Student: What surface does this nanobody cover on its target, the alpha amylase C-terminal domain-containing protein from Salmonella enterica?

Tutor: A patch of strands and neighbouring loops, where hydrophobic side chains lie among charged ones. All the structures and binding effects we discuss are computed, not measured.

Student: The target sequence is SNCIAFSRSGTEENPGCVVVLSNGDDGEKTLLLGDNYANKTWRDFLGNRNEHVVTNDQGEATFFCNAGSVSVWVIEDV

The starting nanobody is QVQLQESGGGLVQAGGSLRLSCAASGNSSSLILMGWYRQAPGKEREFVAAIFDDGITYYADSVKGRFTISRDNAKNTVYLQMNSLKPEDTAVYYCASRDLTYWGQGTQVTVSS

Structure prediction before any mutation:
């Protein structure tokens, strides 16, 4: 499987994002983003995925992307 | 906070071109991600194009090959060059950055046949 994920660090005024890529089957990755990203709601900026993702108290969540595609997750309530 | 102002819309004949602009103001930090959405009458707002601060772009399938997104990081401005316009491109076009909760008035694009 060719699935990778990474976060792009942000600032208070320009929050980061999470990118998930798959060059194969549907993909998922669990990321621990840290306390600053705890209890945040994330949505796919590209509209390829329609679900909300919510990070837990430690800033951890699982992010998905469609097969052979990409998702770009941003914090909805910035 | 960052404020986004769209401009450049108008009335154009099918096959024509328009160039939209979105100026970001407020905080002067470079925005990691900027993009365009659109909303046609009676439809939900849909993704059109996105560009990262390093120049990587993404497009909705319906606009690939016809629309080009670009940015000028020095001016915190993003552009959407729309070519080969079709009546189904008629919509209000909205600029978006970093989140999906605040929307301005947008800029109207009307494509007549």

Numbering runs sequentially along each chain, without an antibody scheme. Where do they meet?

Tutor: The binder's Leu33, Tyr37, Phe47, Ala50, Ala96 and Leu100 surround target Phe45. Its Asp53 and Asp54 form salt bridges with target Arg8, and CDR1 lies beside target Glu13 and Asn14.

Student: Each round changes the parent, the best binder so far. Does Y58I with L100H improve binding?

Tutor: No, predicted binding is far worse. In the parent, CDR2's Tyr58 rests against target Leu46 and Val70, and CDR3's Leu100 against target Phe45. The variant has no reliable placement on the target. A smaller side chain and a more polar one may both weaken hydrophobic packing, but their effects can't be separated.

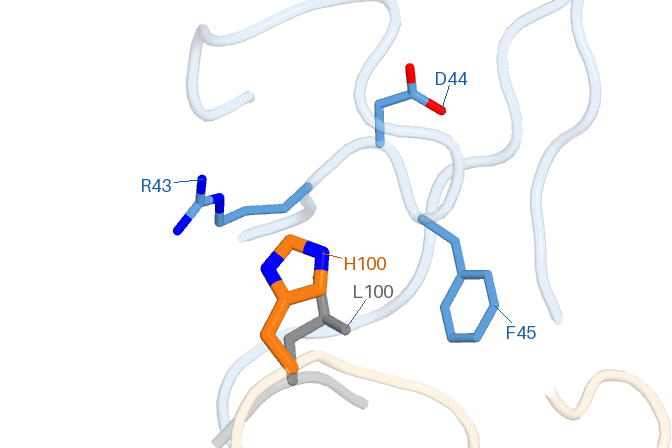
L100H laid onto the parent's pose near target Arg43, Asp44 and Phe45, with the old side chain gray, the new one orange and target residues blue. The close-ups each come from a single predicted structure, whose polar contacts are dashed; a bond that most other predictions lack is treated as absent in the text.

Student: How would you describe the impact of F52W?

Tutor: Negative, the predictions say. Phe52 in CDR2 meets target Arg8, Cys17 and Val72, whereas tryptophan meets Val19 and Val72. CDR3 gains contacts, but binder Asp53 loses its salt bridge to target Arg8. The larger ring probably shifts the fit.

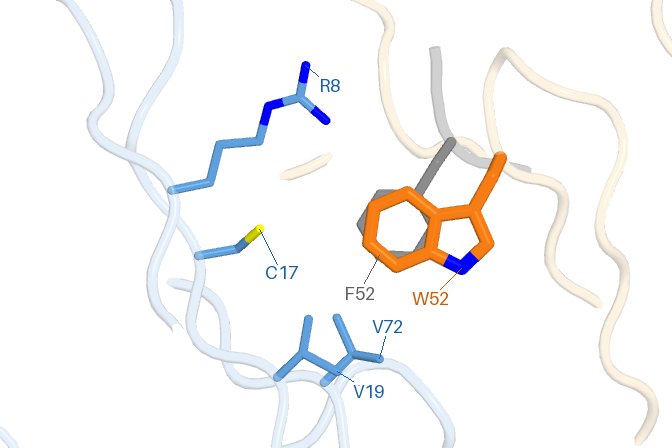
F52W beside target Arg8, Cys17, Val19 and Val72.

Student: Is binding preserved in the D99N variant?

Tutor: Preserved and improved, as modelled. Asp99 in CDR3 only grazes target Val74 and Ile75, while asparagine settles against target Val78. The change keeps the size but removes a negative charge, which plausibly helps near the target's acidic Glu76 and Asp77. This becomes the parent.

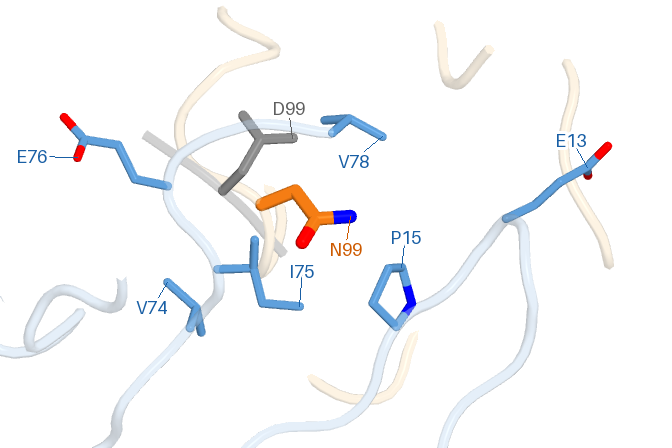
D99N with target Val74, Ile75, Glu76 and Val78.

Student: Is the effect of F52I on affinity positive, negative or null?

Tutor: Strongly negative, by prediction. In this parent, Phe52 lies against target Arg8, Cys17, Val19 and Val72; isoleucine merely brushes Arg8. New polar contacts from CDR3 to target Asp77 don't compensate. Hydrophobicity alone seems insufficient without the ring's reach and flat shape.

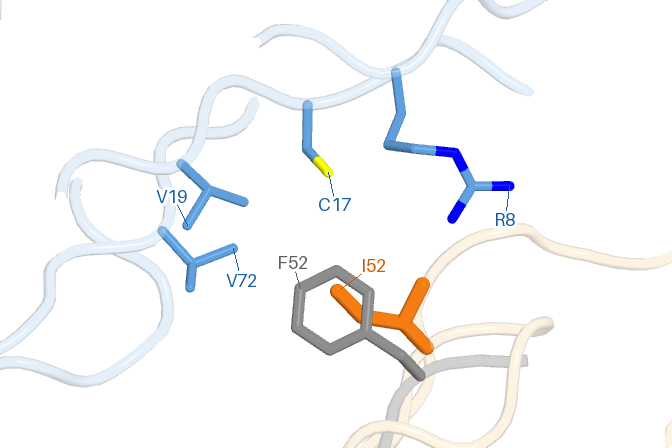
F52I near target Arg8, Cys17, Val19 and Val72.

Student: Would S28I make the binder better?

Tutor: Probably not; it looks worse. Ser28 in CDR1 skims target Glu13, and isoleucine finds no lasting partner. Further away, binder Leu100 loses target Val74. A bulkier hydrophobic group may sit poorly at this polar edge, though the local contacts explain little.

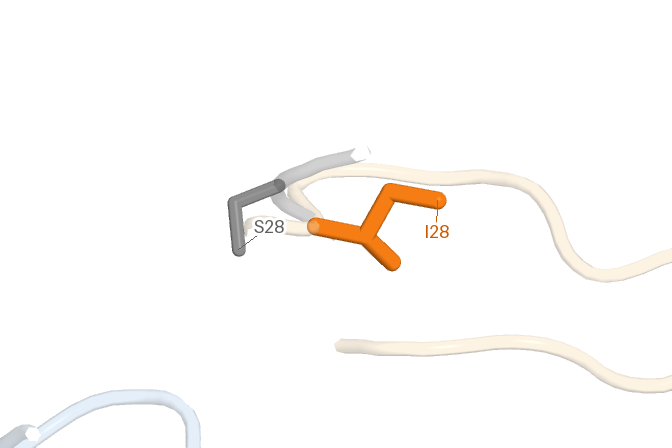
S28I, with the old binder laid onto the new pose and no target residue close enough to draw.

Student: Does S28I together with S30R improve binding?

Tutor: No, the pair is predicted to bind far worse than the parent. Ile28 again makes no lasting contact. Also in CDR1, Ser30 has a backbone hydrogen bond to target Asn14, which dwindles to a faint touch with arginine. Losing that bond may add to the cost of S28I, but this round shows arginine only in that company.

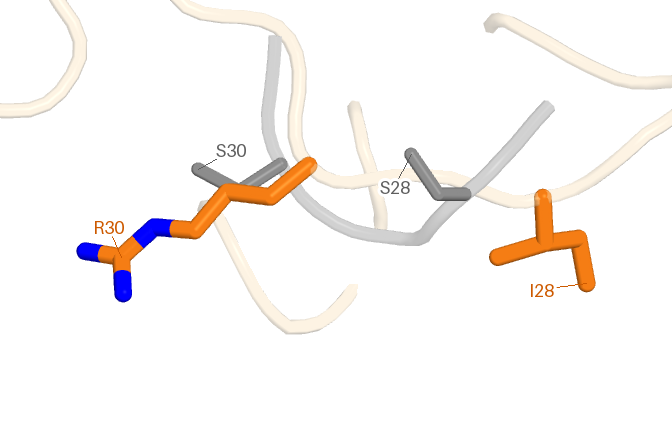
S30R and S28I, with no target residue close enough to draw.

Student: What is the impact of Y58I with L100I?

Tutor: Negative, most likely. Ile58 keeps target Leu46 but loses Val70. Ile100 stays against target Arg43 and Phe45, but gives up leucine's contact with Val74 and its backbone hydrogen bond to Arg43. Both side chains are hydrophobic, so I suspect shape, without knowing which change matters more.

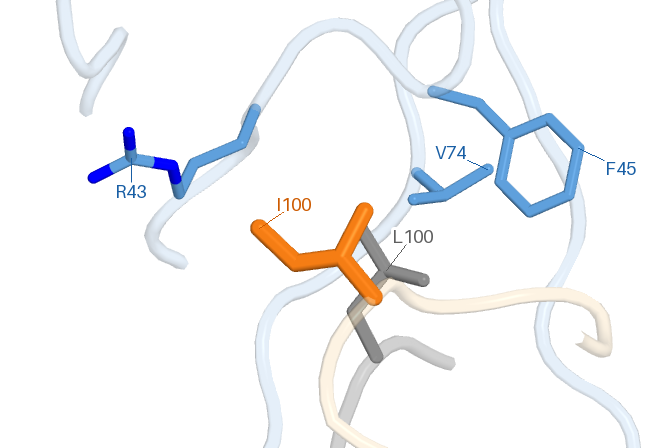
L100I beside target Arg43, Phe45 and Val74.

Student: Is binding preserved with F52Q?

Tutor: No, predicted binding is greatly reduced. Glutamine only skims target Arg8 and Val19, abandoning Cys17 and Val72, and binder Leu100 loses target Arg43 and Val74. A flexible amide seems a poor cover for this largely nonpolar patch. With tryptophan and isoleucine, that suggests a preference for phenylalanine's particular size and shape.

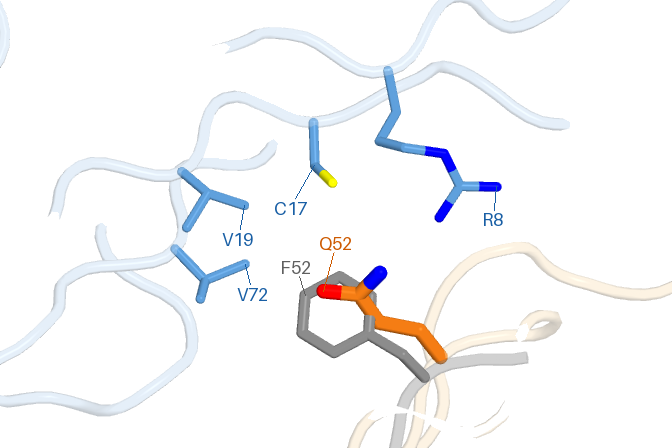
F52Q near target Arg8, Cys17, Val19 and Val72.

Student: Is the effect of G26Y on affinity positive, negative or null?

Tutor: About null in the predictions, so the parent stays. Neither glycine nor tyrosine at this CDR1 position holds a contact with the target. Binder Leu100 loses target Arg43, apparently at little cost.

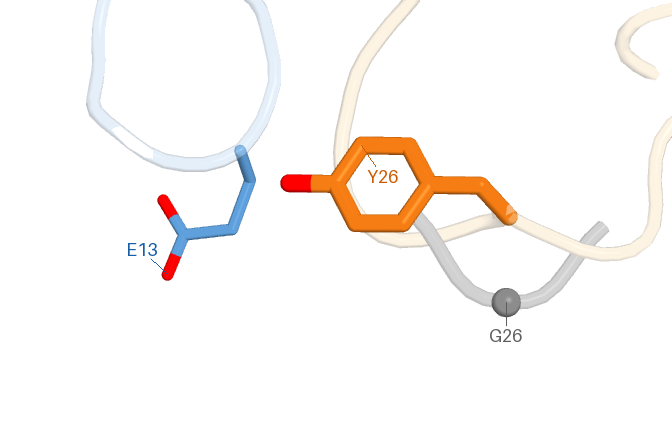
G26Y with target Glu13.

Student: Would G26F make the binder better?

Tutor: Probably not; it looks unchanged. Phenylalanine just brushes target Asn14, which glycine doesn't reach, and binder Leu100 again loses target Arg43. Position 26 seems too peripheral for a ring to bury much surface.

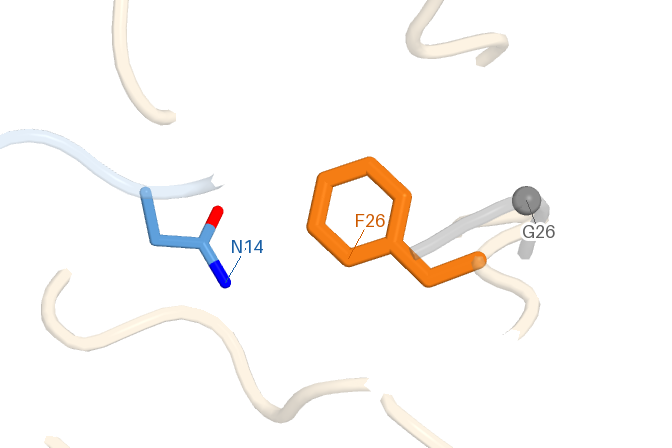
G26F with target Asn14.

Student: Does T101E improve binding?

Tutor: No, computed binding is much worse. Thr101 in CDR3 rests against target Asp77, and with glutamate the complex has no dependable arrangement. The longer side chain may not fit, and its charge may be repelled by target Glu76 and Asp77.

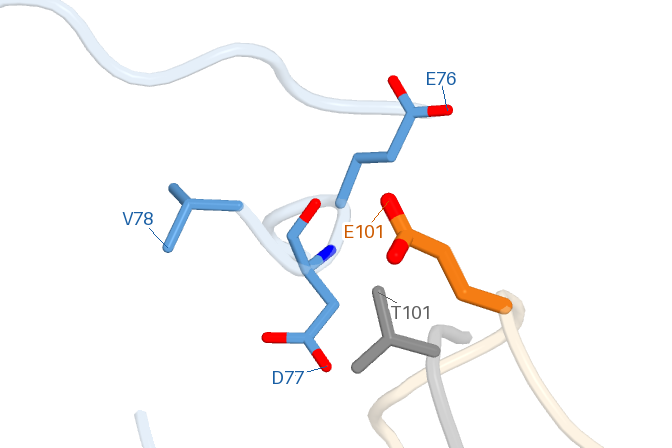
T101E near target Glu76, Asp77 and Val78.

Student: How would you describe the impact of L33N with Y102K?

Tutor: Very negative, most likely. In the parent, CDR1's Leu33 touches target Phe45 and CDR3's Tyr102 touches target Val78. The variant's position is too uncertain to read contacts from. Each change puts a strongly polar group by a hydrophobic partner, so either could be responsible.

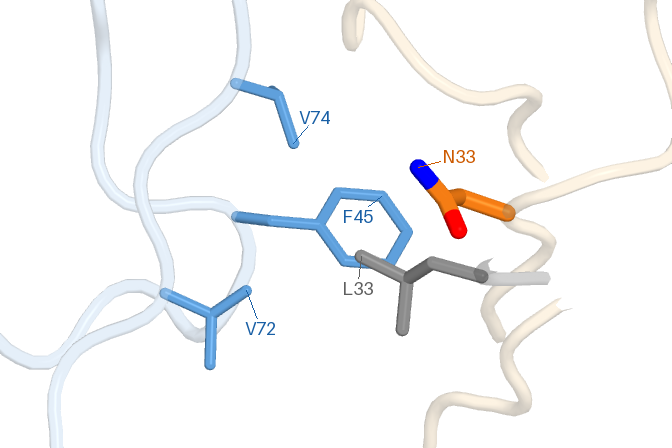
L33N near target Phe45, Val72 and Val74.

Student: Is binding preserved with I32L and T101S?

Tutor: No, it is expected to fall. Ile32 in CDR1 contacts target Arg8, and leucine adds Gly16 and Cys17. Ser101, lacking threonine's methyl group, only grazes target Glu76 and Asp77. That looser fit could be the cost, though the changes aren't tested apart. Extra contacts at one site don't guarantee a better design.

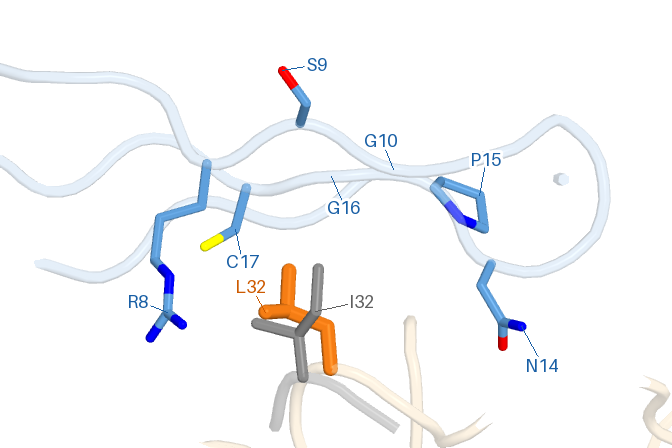
I32L with target Arg8, Gly16, Cys17 and nearby loop residues.

Student: Is the effect of L100G with T101R positive, negative or null?

Tutor: Heavily negative for predicted affinity, with no convincing bound arrangement. Glycine removes the side chain lying against target Arg43, Phe45 and Val74, and makes the backbone more flexible. Arginine replaces the compact threonine beside target Asp77. Its charge looks suitable, but any benefit is hidden in this pairing.

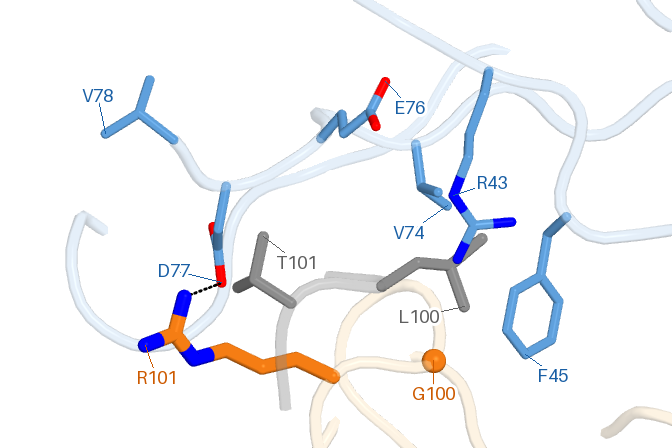
L100G and T101R near target Arg43, Phe45, Val74 and Asp77.

Student: Would S28T with N99S make the binder better?

Tutor: Probably, yes; predicted binding improves. Ser99 keeps asparagine's contact with target Val78, and position 28 moves its light touch from target Glu13 to Asn14. Binder Asn27 and Ser29 gain backbone hydrogen bonds to target Asn14, although binder Phe52 loses target Arg8 and Leu100 loses target Val74. CDR1 may be better seated, but neither change can take the credit alone. Both carry forward.

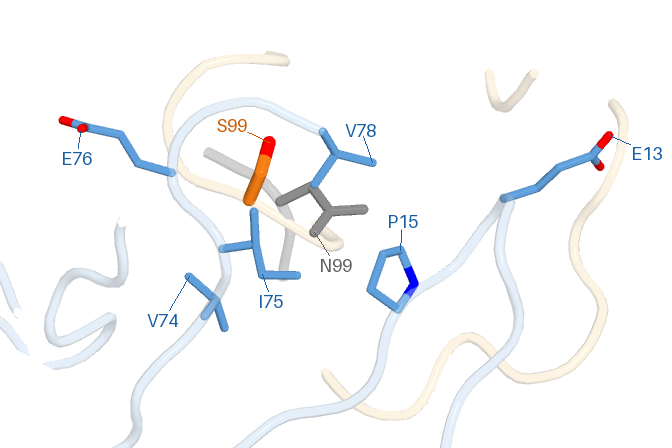
N99S with target Val74, Ile75, Glu76 and Val78.

Student: Does S30R improve binding on this parent?

Tutor: Yes, by prediction, and it is kept. Ser30 here only brushes target Thr11 and Asn14. Arginine lies against Thr11 and hydrogen-bonds to the backbone of target Ser9. In CDR3, Arg98 gains a hydrogen bond to target Asn14, Ser99 takes over from Thr101 in bonding to the backbone of target Glu76, and Leu100 regains target Val74.

Student: Why does it differ from the round with S28I?

Tutor: There the binder has Ile28 and Asn99, and Ser30 has a hydrogen bond to lose. Here its neighbours already hold target Asn14, which may free arginine to reach further. Its value seems to depend on the surrounding residues.

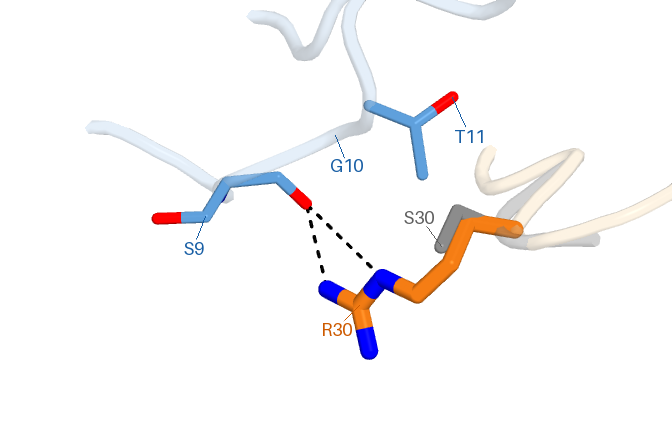
S30R beside target Ser9, Gly10 and Thr11.

Student: Which design is best overall?

Tutor: This last one, carrying S28T, S30R and D99S relative to the start. It is predicted to bind far better, with a confidently modelled interface.

Its sequence is QVQLQESGGGLVQAGGSLRLSCAASGNTSRLILMGWYRQAPGKEREFVAAIFDDGITYYADSVKGRFTISRDNAKNTVYLQMNSLKPEDTAVYYCASRSLTYWGQGTQVTVSS

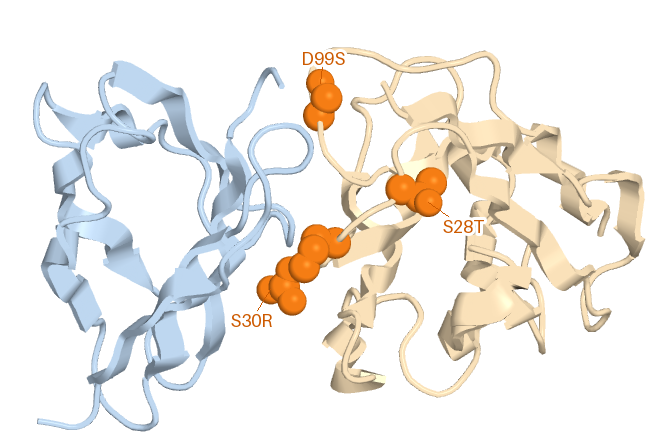
The final complex, with the target pale blue, the binder pale orange and the side chains that differ from the start as orange spheres.

Student: So what does this target want from a binder?

Tutor: The predictions favor a hydrophobic cradle around target Phe45, including binder Leu33, Tyr37, Phe47 and Leu100, with Tyr58 covering target Leu46 and Val70. Of these, positions 33, 58 and 100 are changed only in pairs, so their individual importance is uncertain. The clearest preference is phenylalanine at binder position 52, over target Cys17, Val19 and Val72, while neighbouring Asp53 pairs with target Arg8.

Along the target's acidic Glu76 and Asp77, they favor small, neutral, polar binder residues: serine or asparagine at 99 and threonine at 101. In CDR1, they favor backbone hydrogen bonds to target Asn14, serine or threonine at 28 and, alongside Thr28 and Ser99, arginine at 30. Rings at binder position 26 bring nothing. The things to avoid are acidic side chains at 99 and 101, isoleucine at 28, and reshaping or stripping the hydrophobic contacts at the centre.